Shaping a minibinder for a bacterial quinol monooxygenase

A lone histidine stands out at this site on a bacterial quinol monooxygenase, amid arginines, acidic residues, aliphatic side chains and a glycine-rich strand. The structures here are all computed, and every effect on binding is a prediction drawn from them, not a measurement.

The target: MIGATRREFAGGAAAALLAGSVGSAASPAPAEELYGLVGELRAVPGKRAELVGYLLEGTRAMPGNLAYIVAEDLSDPDAIWITEVWRSKADHANSLSLPAVRETIARARPLIAGAGTRVETRPVGFAG

The starting 68-residue minibinder: QKLSPEEKHFNSLSKENQKKFKRYFRLRKKFLEGDFNGLTEKERKFMDKLYKDHKKEYAKISKLFIKQ

Folding the sequences together gives this model.
């Protein structure tokens, strides 16, 4: 079930509709294979909120990004989970060259304790 | 000449854990230099396990390896 007010806010609901940069398609053409990432990033103790701020600031308006969700782990106060949906794997790769993304990475580096797990996915839809 | 608190804590770890943390921070550098994309799945699993198993020790020693 894809609802919209949950049902009417298709904002995170359908990747094809988020490709609204392609216009007003009511029944969007089949998109390229979507590319997803779910990964864990750890902040230096005490620096998680600052790191989250930089991540959210630098990842606005990335071409081909359909979702960029930054979540704080409820059990580990240093852990951040990032869920990303991209129109294509190439769009994700290209984002690493964007000036705002590169600036964010540079500012974030001293705040990062390390990497955690990461999973590549093929997003197939949003429920709810 | 006087050891910092972080150096004292690191030296108090077993030789095995000293080696694991040195590798951890080398992988952290690799991760950051690769724009968050430079680690294999195996390397990520190693970092994840070491951090989760040794979180208190990480907190005591990280300043030795991480510049602000």
């Amino acid at each position: 079930m894809i609802g919209a007010t949950r049902r009417e806010f298709a904002g995170g609901a359908a990747a094809a509709l988020l490709a609204g940069s392609v216009g007003s398609a009511a029944s969007p053409a089949p998109a390229e294979e979507l590319y997803g990432l779910v990964g864990e990033l750890r902040a230096v103790p005490g620096k998680r909120a600052e790191l989250v701020g930089y991540l959210l600031e630098g990842t606005r308006a990335m071409p081909g990004n359909l979702a960029y969700i930054v979540a704080e782990d409820l059990s580990d106060p240093d852990a951040i989970w990032i869920t990303e949906v991209w129109r294509s794997k190439a769009d994700h790769a290209n984002s690493l060259s964007l000036p705002a993304v590169r600036e964010t990475i540079a500012r974030a580096r001293p705040l990062i304790a390390g990497a955690g797990t990461r999973v590549e996915t093929r997003p197939v839809g949003f429920a709810g | 000449q006087k050891l910092s608190p972080e150096e004292k804590h690191f030296n108090s770890l077993s030789k095995e854990n000293q080696k694991k943390f040195k590798r951890y921070f080398r992988l952290r550098k690799k991760f950051l230099e690769g724009d968050f994309n430079g680690l294999t799945e195996k390397e990520r699993k190693f970092m994840d396990k070491l951090y989760k198993d040794h979180k208190k020790e990480y907190a005591k020693i990280s300043k030795l390896f991480i510049k602000q």

Each variant mutates the best binder so far, the incumbent, and is judged against it.

Q: Binder Leu32, in helix 2, rests against target Arg109 and Ile112. Binder Asp48, in helix 3, forms a salt bridge with target Arg42, near Glu40. What does L32K+D48P do?

A: It is predicted to destabilize the complex greatly, and no reliable pose emerges. Lysine may repel target Arg109, and proline may distort the helix while forfeiting the salt bridge, but their effects cannot be separated.

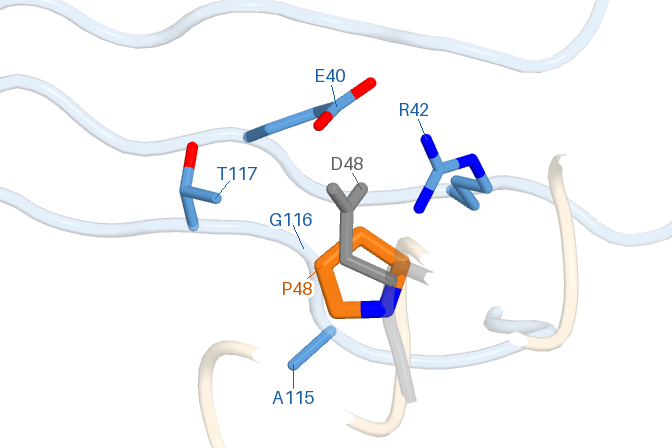
D48P overlaid on the earlier pose, with the old side chain gray, the new one orange, and target residues including Glu40 and Arg42 blue. In every panel, a dashed line is a polar contact in that particular model; some don't hold up in repeat predictions, and the text doesn't count them.

Q: Binder Ser62, in helix 4, has no lasting contact with the target. What follows from S62V?

A: The mutation is predicted to stabilize the complex, and this variant becomes the incumbent. Val62 meets target Pro45, probably supplying nonpolar surface that suits the ring. Binder Ile66 also gains target Val44 and Ala113, while binder Tyr51 moves its hydrogen bond from target Asp78 to Asp76.

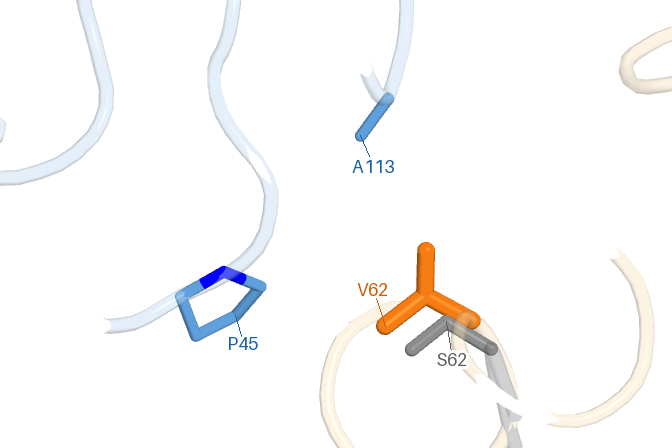
S62V with target Pro45 and Ala113.

Q: Ile66, in the binder's tail, touches target Val44, Pro110 and Ala113. How does I66V fare?

A: Predicted stability is about unchanged, so the incumbent stays. Val66 keeps only target Val44, suggesting that the other contacts contribute little.

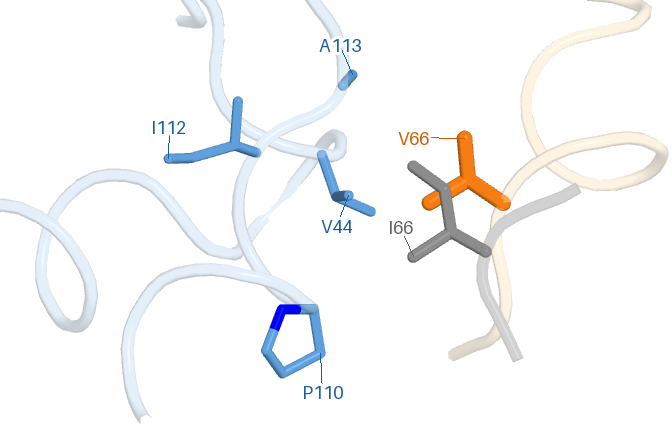
I66V with target Val44, Pro110 and Ala113.

Q: Binder Met47, in helix 3, lies over target Gly114. What happens with M47L?

A: A large destabilization is predicted. Leu47 only grazes target Arg42 and Ala115, and binder Asp48 loses target Thr117. Flexible methionine may fit against the glycine's backbone in a way that branched leucine cannot.

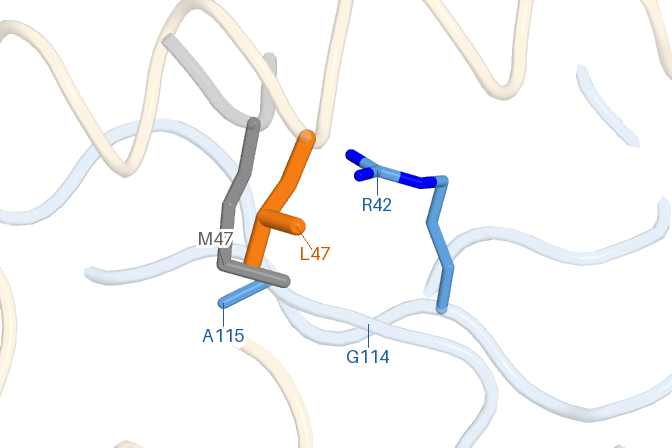
M47L with target Arg42, Gly114 and Ala115.

Q: And M47I, replacing that same methionine over target Gly114?

A: This too is predicted to destabilize the complex severely. Ile47 scarcely reaches target Arg42 and Ala115, and binder Arg44 loses its hydrogen bond to the backbone of target Gly116. Both substitutions point to shape mattering beyond hydrophobicity.

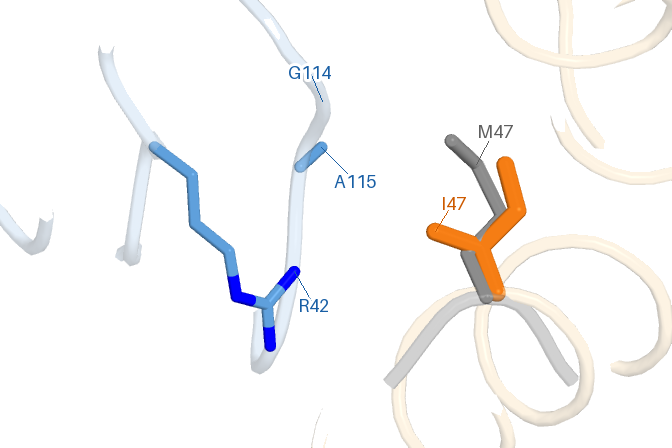
M47I with target Arg42, Gly114 and Ala115.

Q: Binder Ala59, in helix 4, makes no persistent contact, while binder Ile66 touches target Val44, Pro110 and Ala113. What about A59M+I66V?

A: The pair is predicted to stabilize the complex, and both mutations are carried forward. Met59 reaches target Pro45, and Val66 retains target Val44. Since I66V alone makes little difference, the gain probably comes from methionine covering more of the proline.

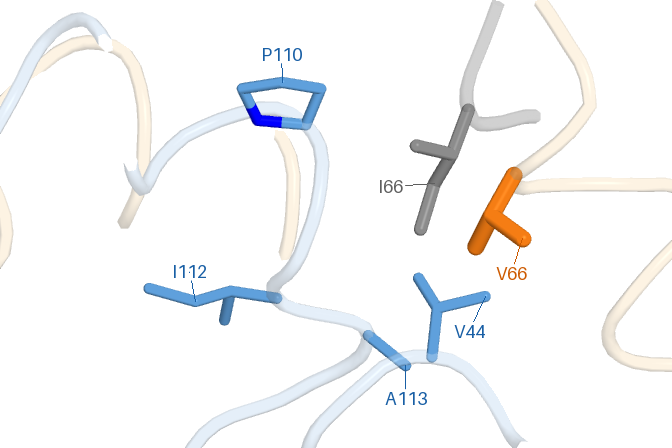
I66V with target Val44, Pro110 and Ala113.

Q: Binder Leu32 leans on target Arg109 and Ile112, its backbone now hydrogen bonded to that arginine. Binder Met47 covers target Gly114. Where does L32V+M47I lead?

A: To a much less stable predicted complex, without a dependable pose. M47I is already harmful alone, so the valine's share is unknown.

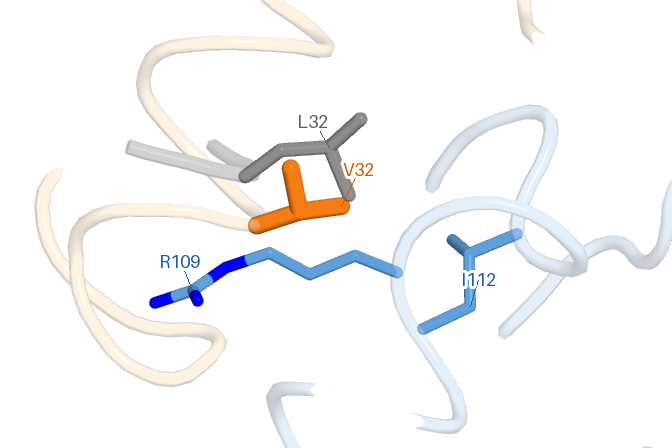
L32V with target Arg109 and Ile112.

Q: Asp35, in a binder loop, forms salt bridges with target Arg102 and Arg109 and touches Ile105. What do you expect of D35V?

A: It is predicted to stabilize the complex greatly, giving a new incumbent. Val35 settles against target Leu96, binder Leu32 gains target Ile105, and binder Tyr24 gains target Gly114. Nonpolar packing apparently outweighs the lost salt bridges, which often yield little when water competes for the charges.

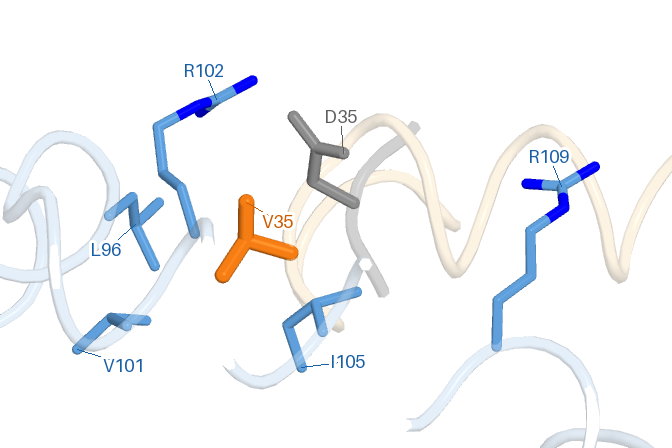
D35V with target Leu96, Arg102, Ile105 and Arg109.

Q: Binder Leu32 now sits among target Ile105, Arg109 and Ile112. What comes of L32F?

A: Predicted stability falls sharply. Phe32 keeps target Arg109 and Ile112 but loses Ile105, and binder Phe36 parts from target Leu55. The ring may be too bulky to let its neighbors seat properly.

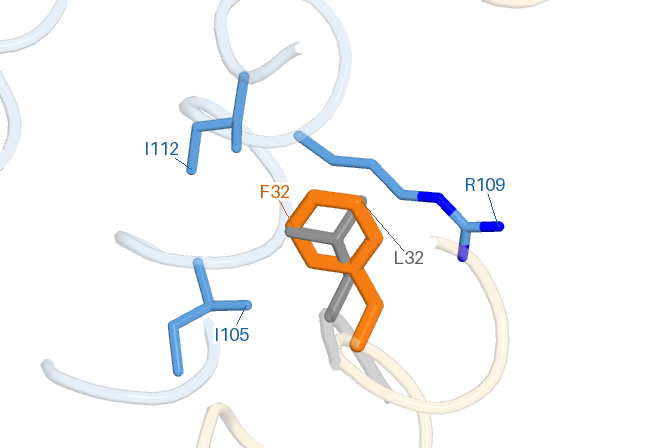
L32F with target Ile105, Arg109 and Ile112.

Q: Binder Arg44, in helix 3, hydrogen bonds to the backbone of target Gly116 and lies along Ala115, Thr117 and the like-charged Arg118. What does R44E do?

A: The reversal is predicted to destabilize the complex. Glu44 touches only target Arg118. Losing the backbone bond and the packing along the strand seems to cost more than relieving the repulsion returns.

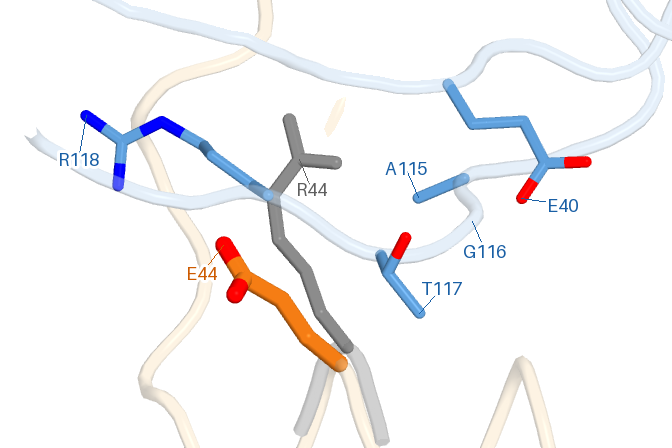
R44E with target Ala115, Gly116, Thr117 and Arg118.

Q: Binder Arg28, in helix 2, hydrogen bonds to the backbones of target Arg109 and Ile112 and touches Ala113, close to Arg109's positive charge. How does R28E fare?

A: Strong destabilization is predicted. The binder adopts a different pose, with Glu28 salt bridged to target Arg102. Glutamate cannot donate hydrogen bonds to backbone carbonyls, so the original pose probably loses an anchor.

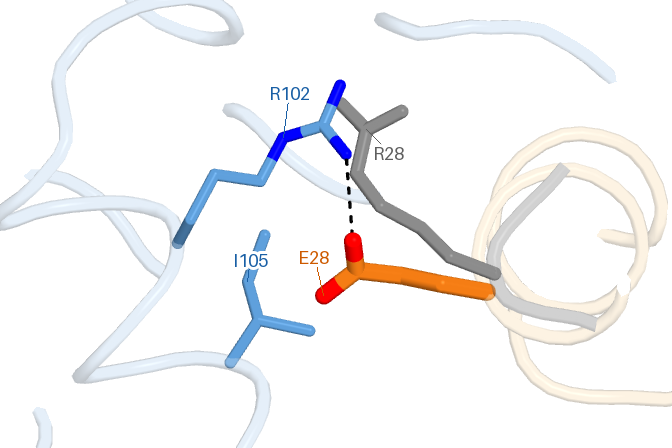
R28E with target Arg102 and Ile105, the earlier binder overlaid on the variant's pose.

Q: Return to binder Arg44, stretched along the target strand and bonded to Gly116. What about R44K?

A: It is predicted to destabilize the complex greatly, leaving the pose uncertain. Lysine keeps the charge yet fares worse than glutamate, a difference the contacts do not explain. Both results suggest a need for arginine's broad, hydrogen-bonding guanidinium group.

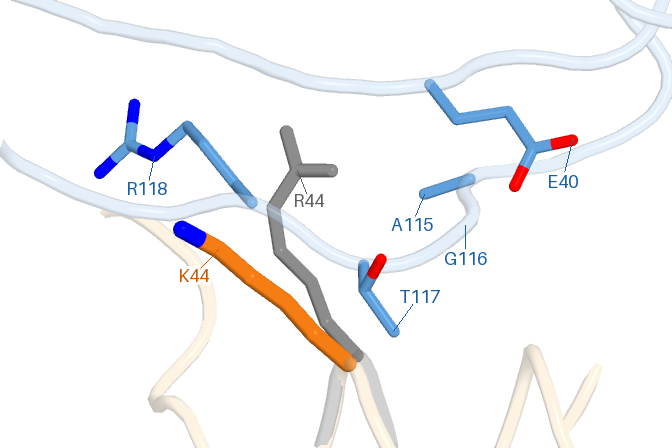
R44K overlaid on the earlier pose, with target Gly116, Thr117 and Arg118.

Q: Binder Arg28 holds the target backbone at Arg109 and Ile112, while binder Asp48 pairs with target Arg42 and touches Thr117. What follows from R28V+D48H?

A: The modelled complex is heavily destabilized, and the binder cannot be placed with confidence. Valine cannot make arginine's hydrogen bonds, and histidine lacks aspartate's negative charge; either or both could be responsible.

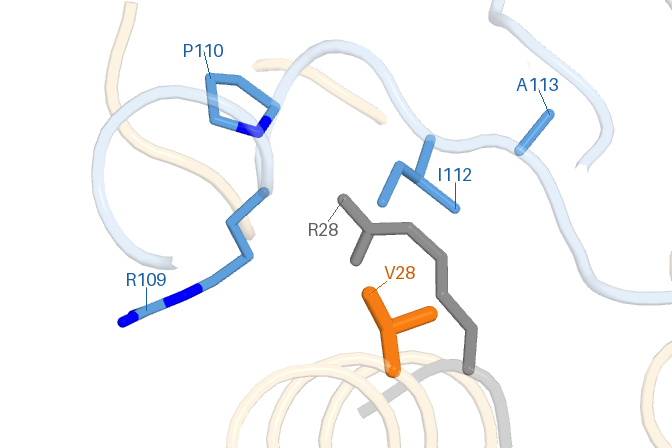
R28V with target Arg109, Ile112 and Ala113.

Q: Phe36, in the binder loop, nestles among target Leu41, Leu55, Ile105 and Ile112. What happens with F36W?

A: The prediction is a steep loss of stability. The pose shifts, Trp36 finds no consistent contact, and binder Leu32 loses target Ile105. This pocket probably cannot accommodate the larger indole.

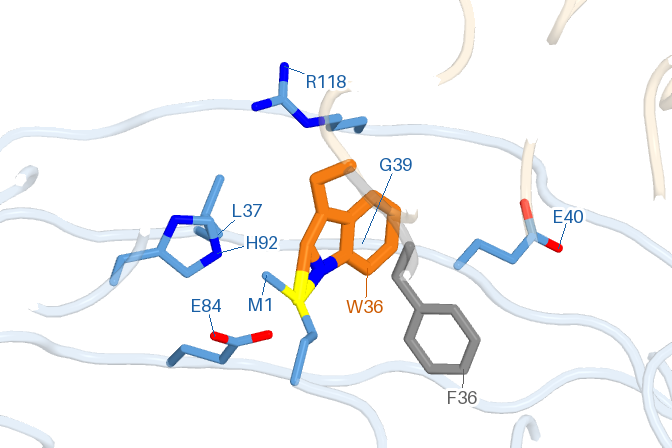
F36W with target Leu37, Glu40, His92 and Arg118.

Q: Binder Tyr24, in helix 2, rests on target Gly114. Asn37, in the binder loop, touches target Leu96 and hydrogen bonds to Arg118. What does Y24F+N37Y bring?

A: Together they are predicted to destabilize the complex severely. Phe24 merely brushes target Ala113, while Tyr37 lies against target His92 and Leu96 without the bond to Arg118. The missing hydroxyl at one position or the added bulk at the other could matter, but neither is isolated.

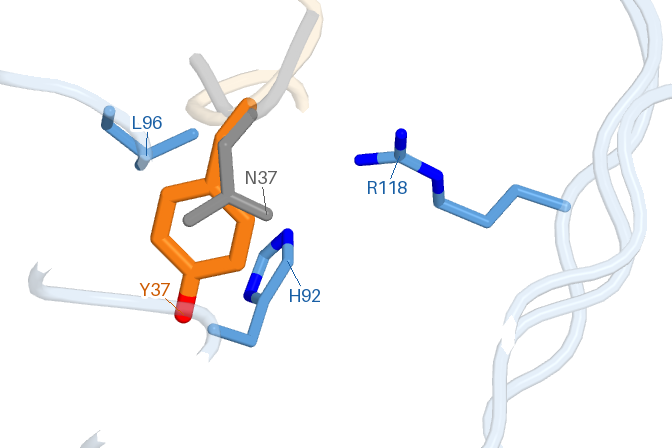
N37Y with target His92, Leu96 and Arg118.

Q: Binder Tyr51, in helix 3, lies against target Arg42 and hydrogen bonds to Asp76, and binder Val62 touches target Pro45. How does Y51F+V62K turn out?

A: Computed stability drops a long way. Phe51 touches target Arg42, Pro45, Asp78 and Ala113 but cannot bond to Asp76, and Lys62 moves to target Val44. The lost hydrogen bond and the loss of valine against the proline are both plausible causes.

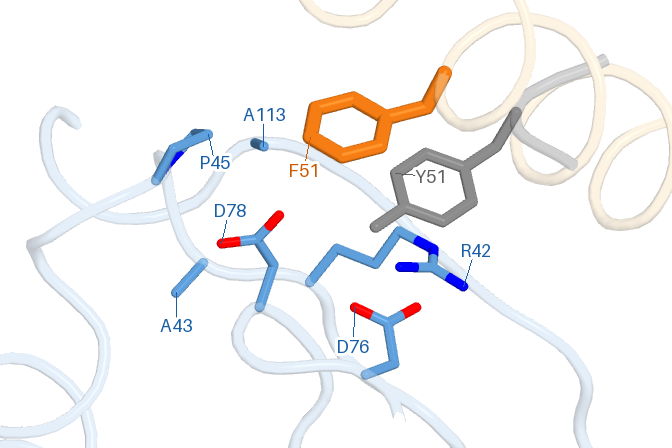
Y51F with target Arg42, Pro45, Asp76 and Asp78.

Q: Binder Phe31, in helix 2, presses against target Leu41 and Ala115. What is the effect of F31A?

A: It is predicted to destabilize the complex greatly, and no trustworthy pose remains. A methyl group presumably leaves empty the nonpolar space that the ring fills.

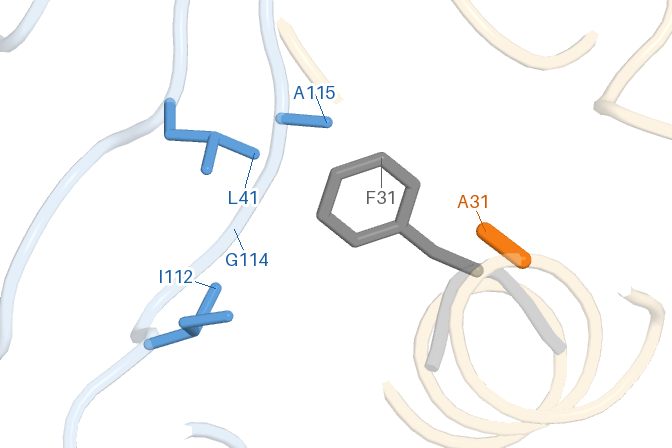
F31A with target Leu41, Ile112 and Ala115.

The best design overall carries D35V+A59M+S62V+I66V. Its interface is modelled with confidence, and its complex is predicted to be far more stable than the starting one.

Its sequence: QKLSPEEKHFNSLSKENQKKFKRYFRLRKKFLEGVFNGLTEKERKFMDKLYKDHKKEYMKIVKLFVKQ

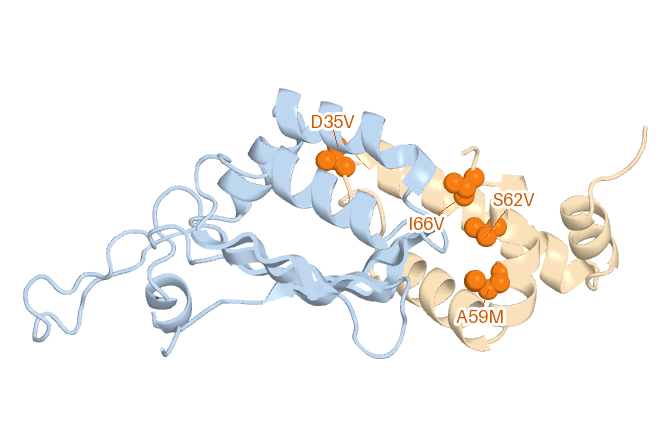
The whole final complex, target pale blue and binder pale orange, with side chains that differ from the start as orange spheres.

What, then, does this target want? The predictions favor closely sized nonpolar side chains on its hydrophobic patch: binder Phe31, Leu32 and Phe36 around target Leu41, Ile105 and Ile112, with binder Val35 against target Leu96 in preference to a salt-bridging aspartate. They also favor flexible binder Met47 over target Gly114, and binder Val62, probably helped by Met59, over target Pro45. Binder position 66 accepts isoleucine or valine.

Among polar contacts, the predictions favor binder Arg28 and Arg44 bonding to the target backbone, despite nearby positive charges. Keeping binder Tyr24, Asn37, Asp48 and Tyr51 looks prudent, though that evidence comes only from paired mutations. The predicted changes to avoid in the binder are larger rings at 32 and 36, a tiny side chain at 31, branching at 47, and replacing either arginine on the basis of charge alone.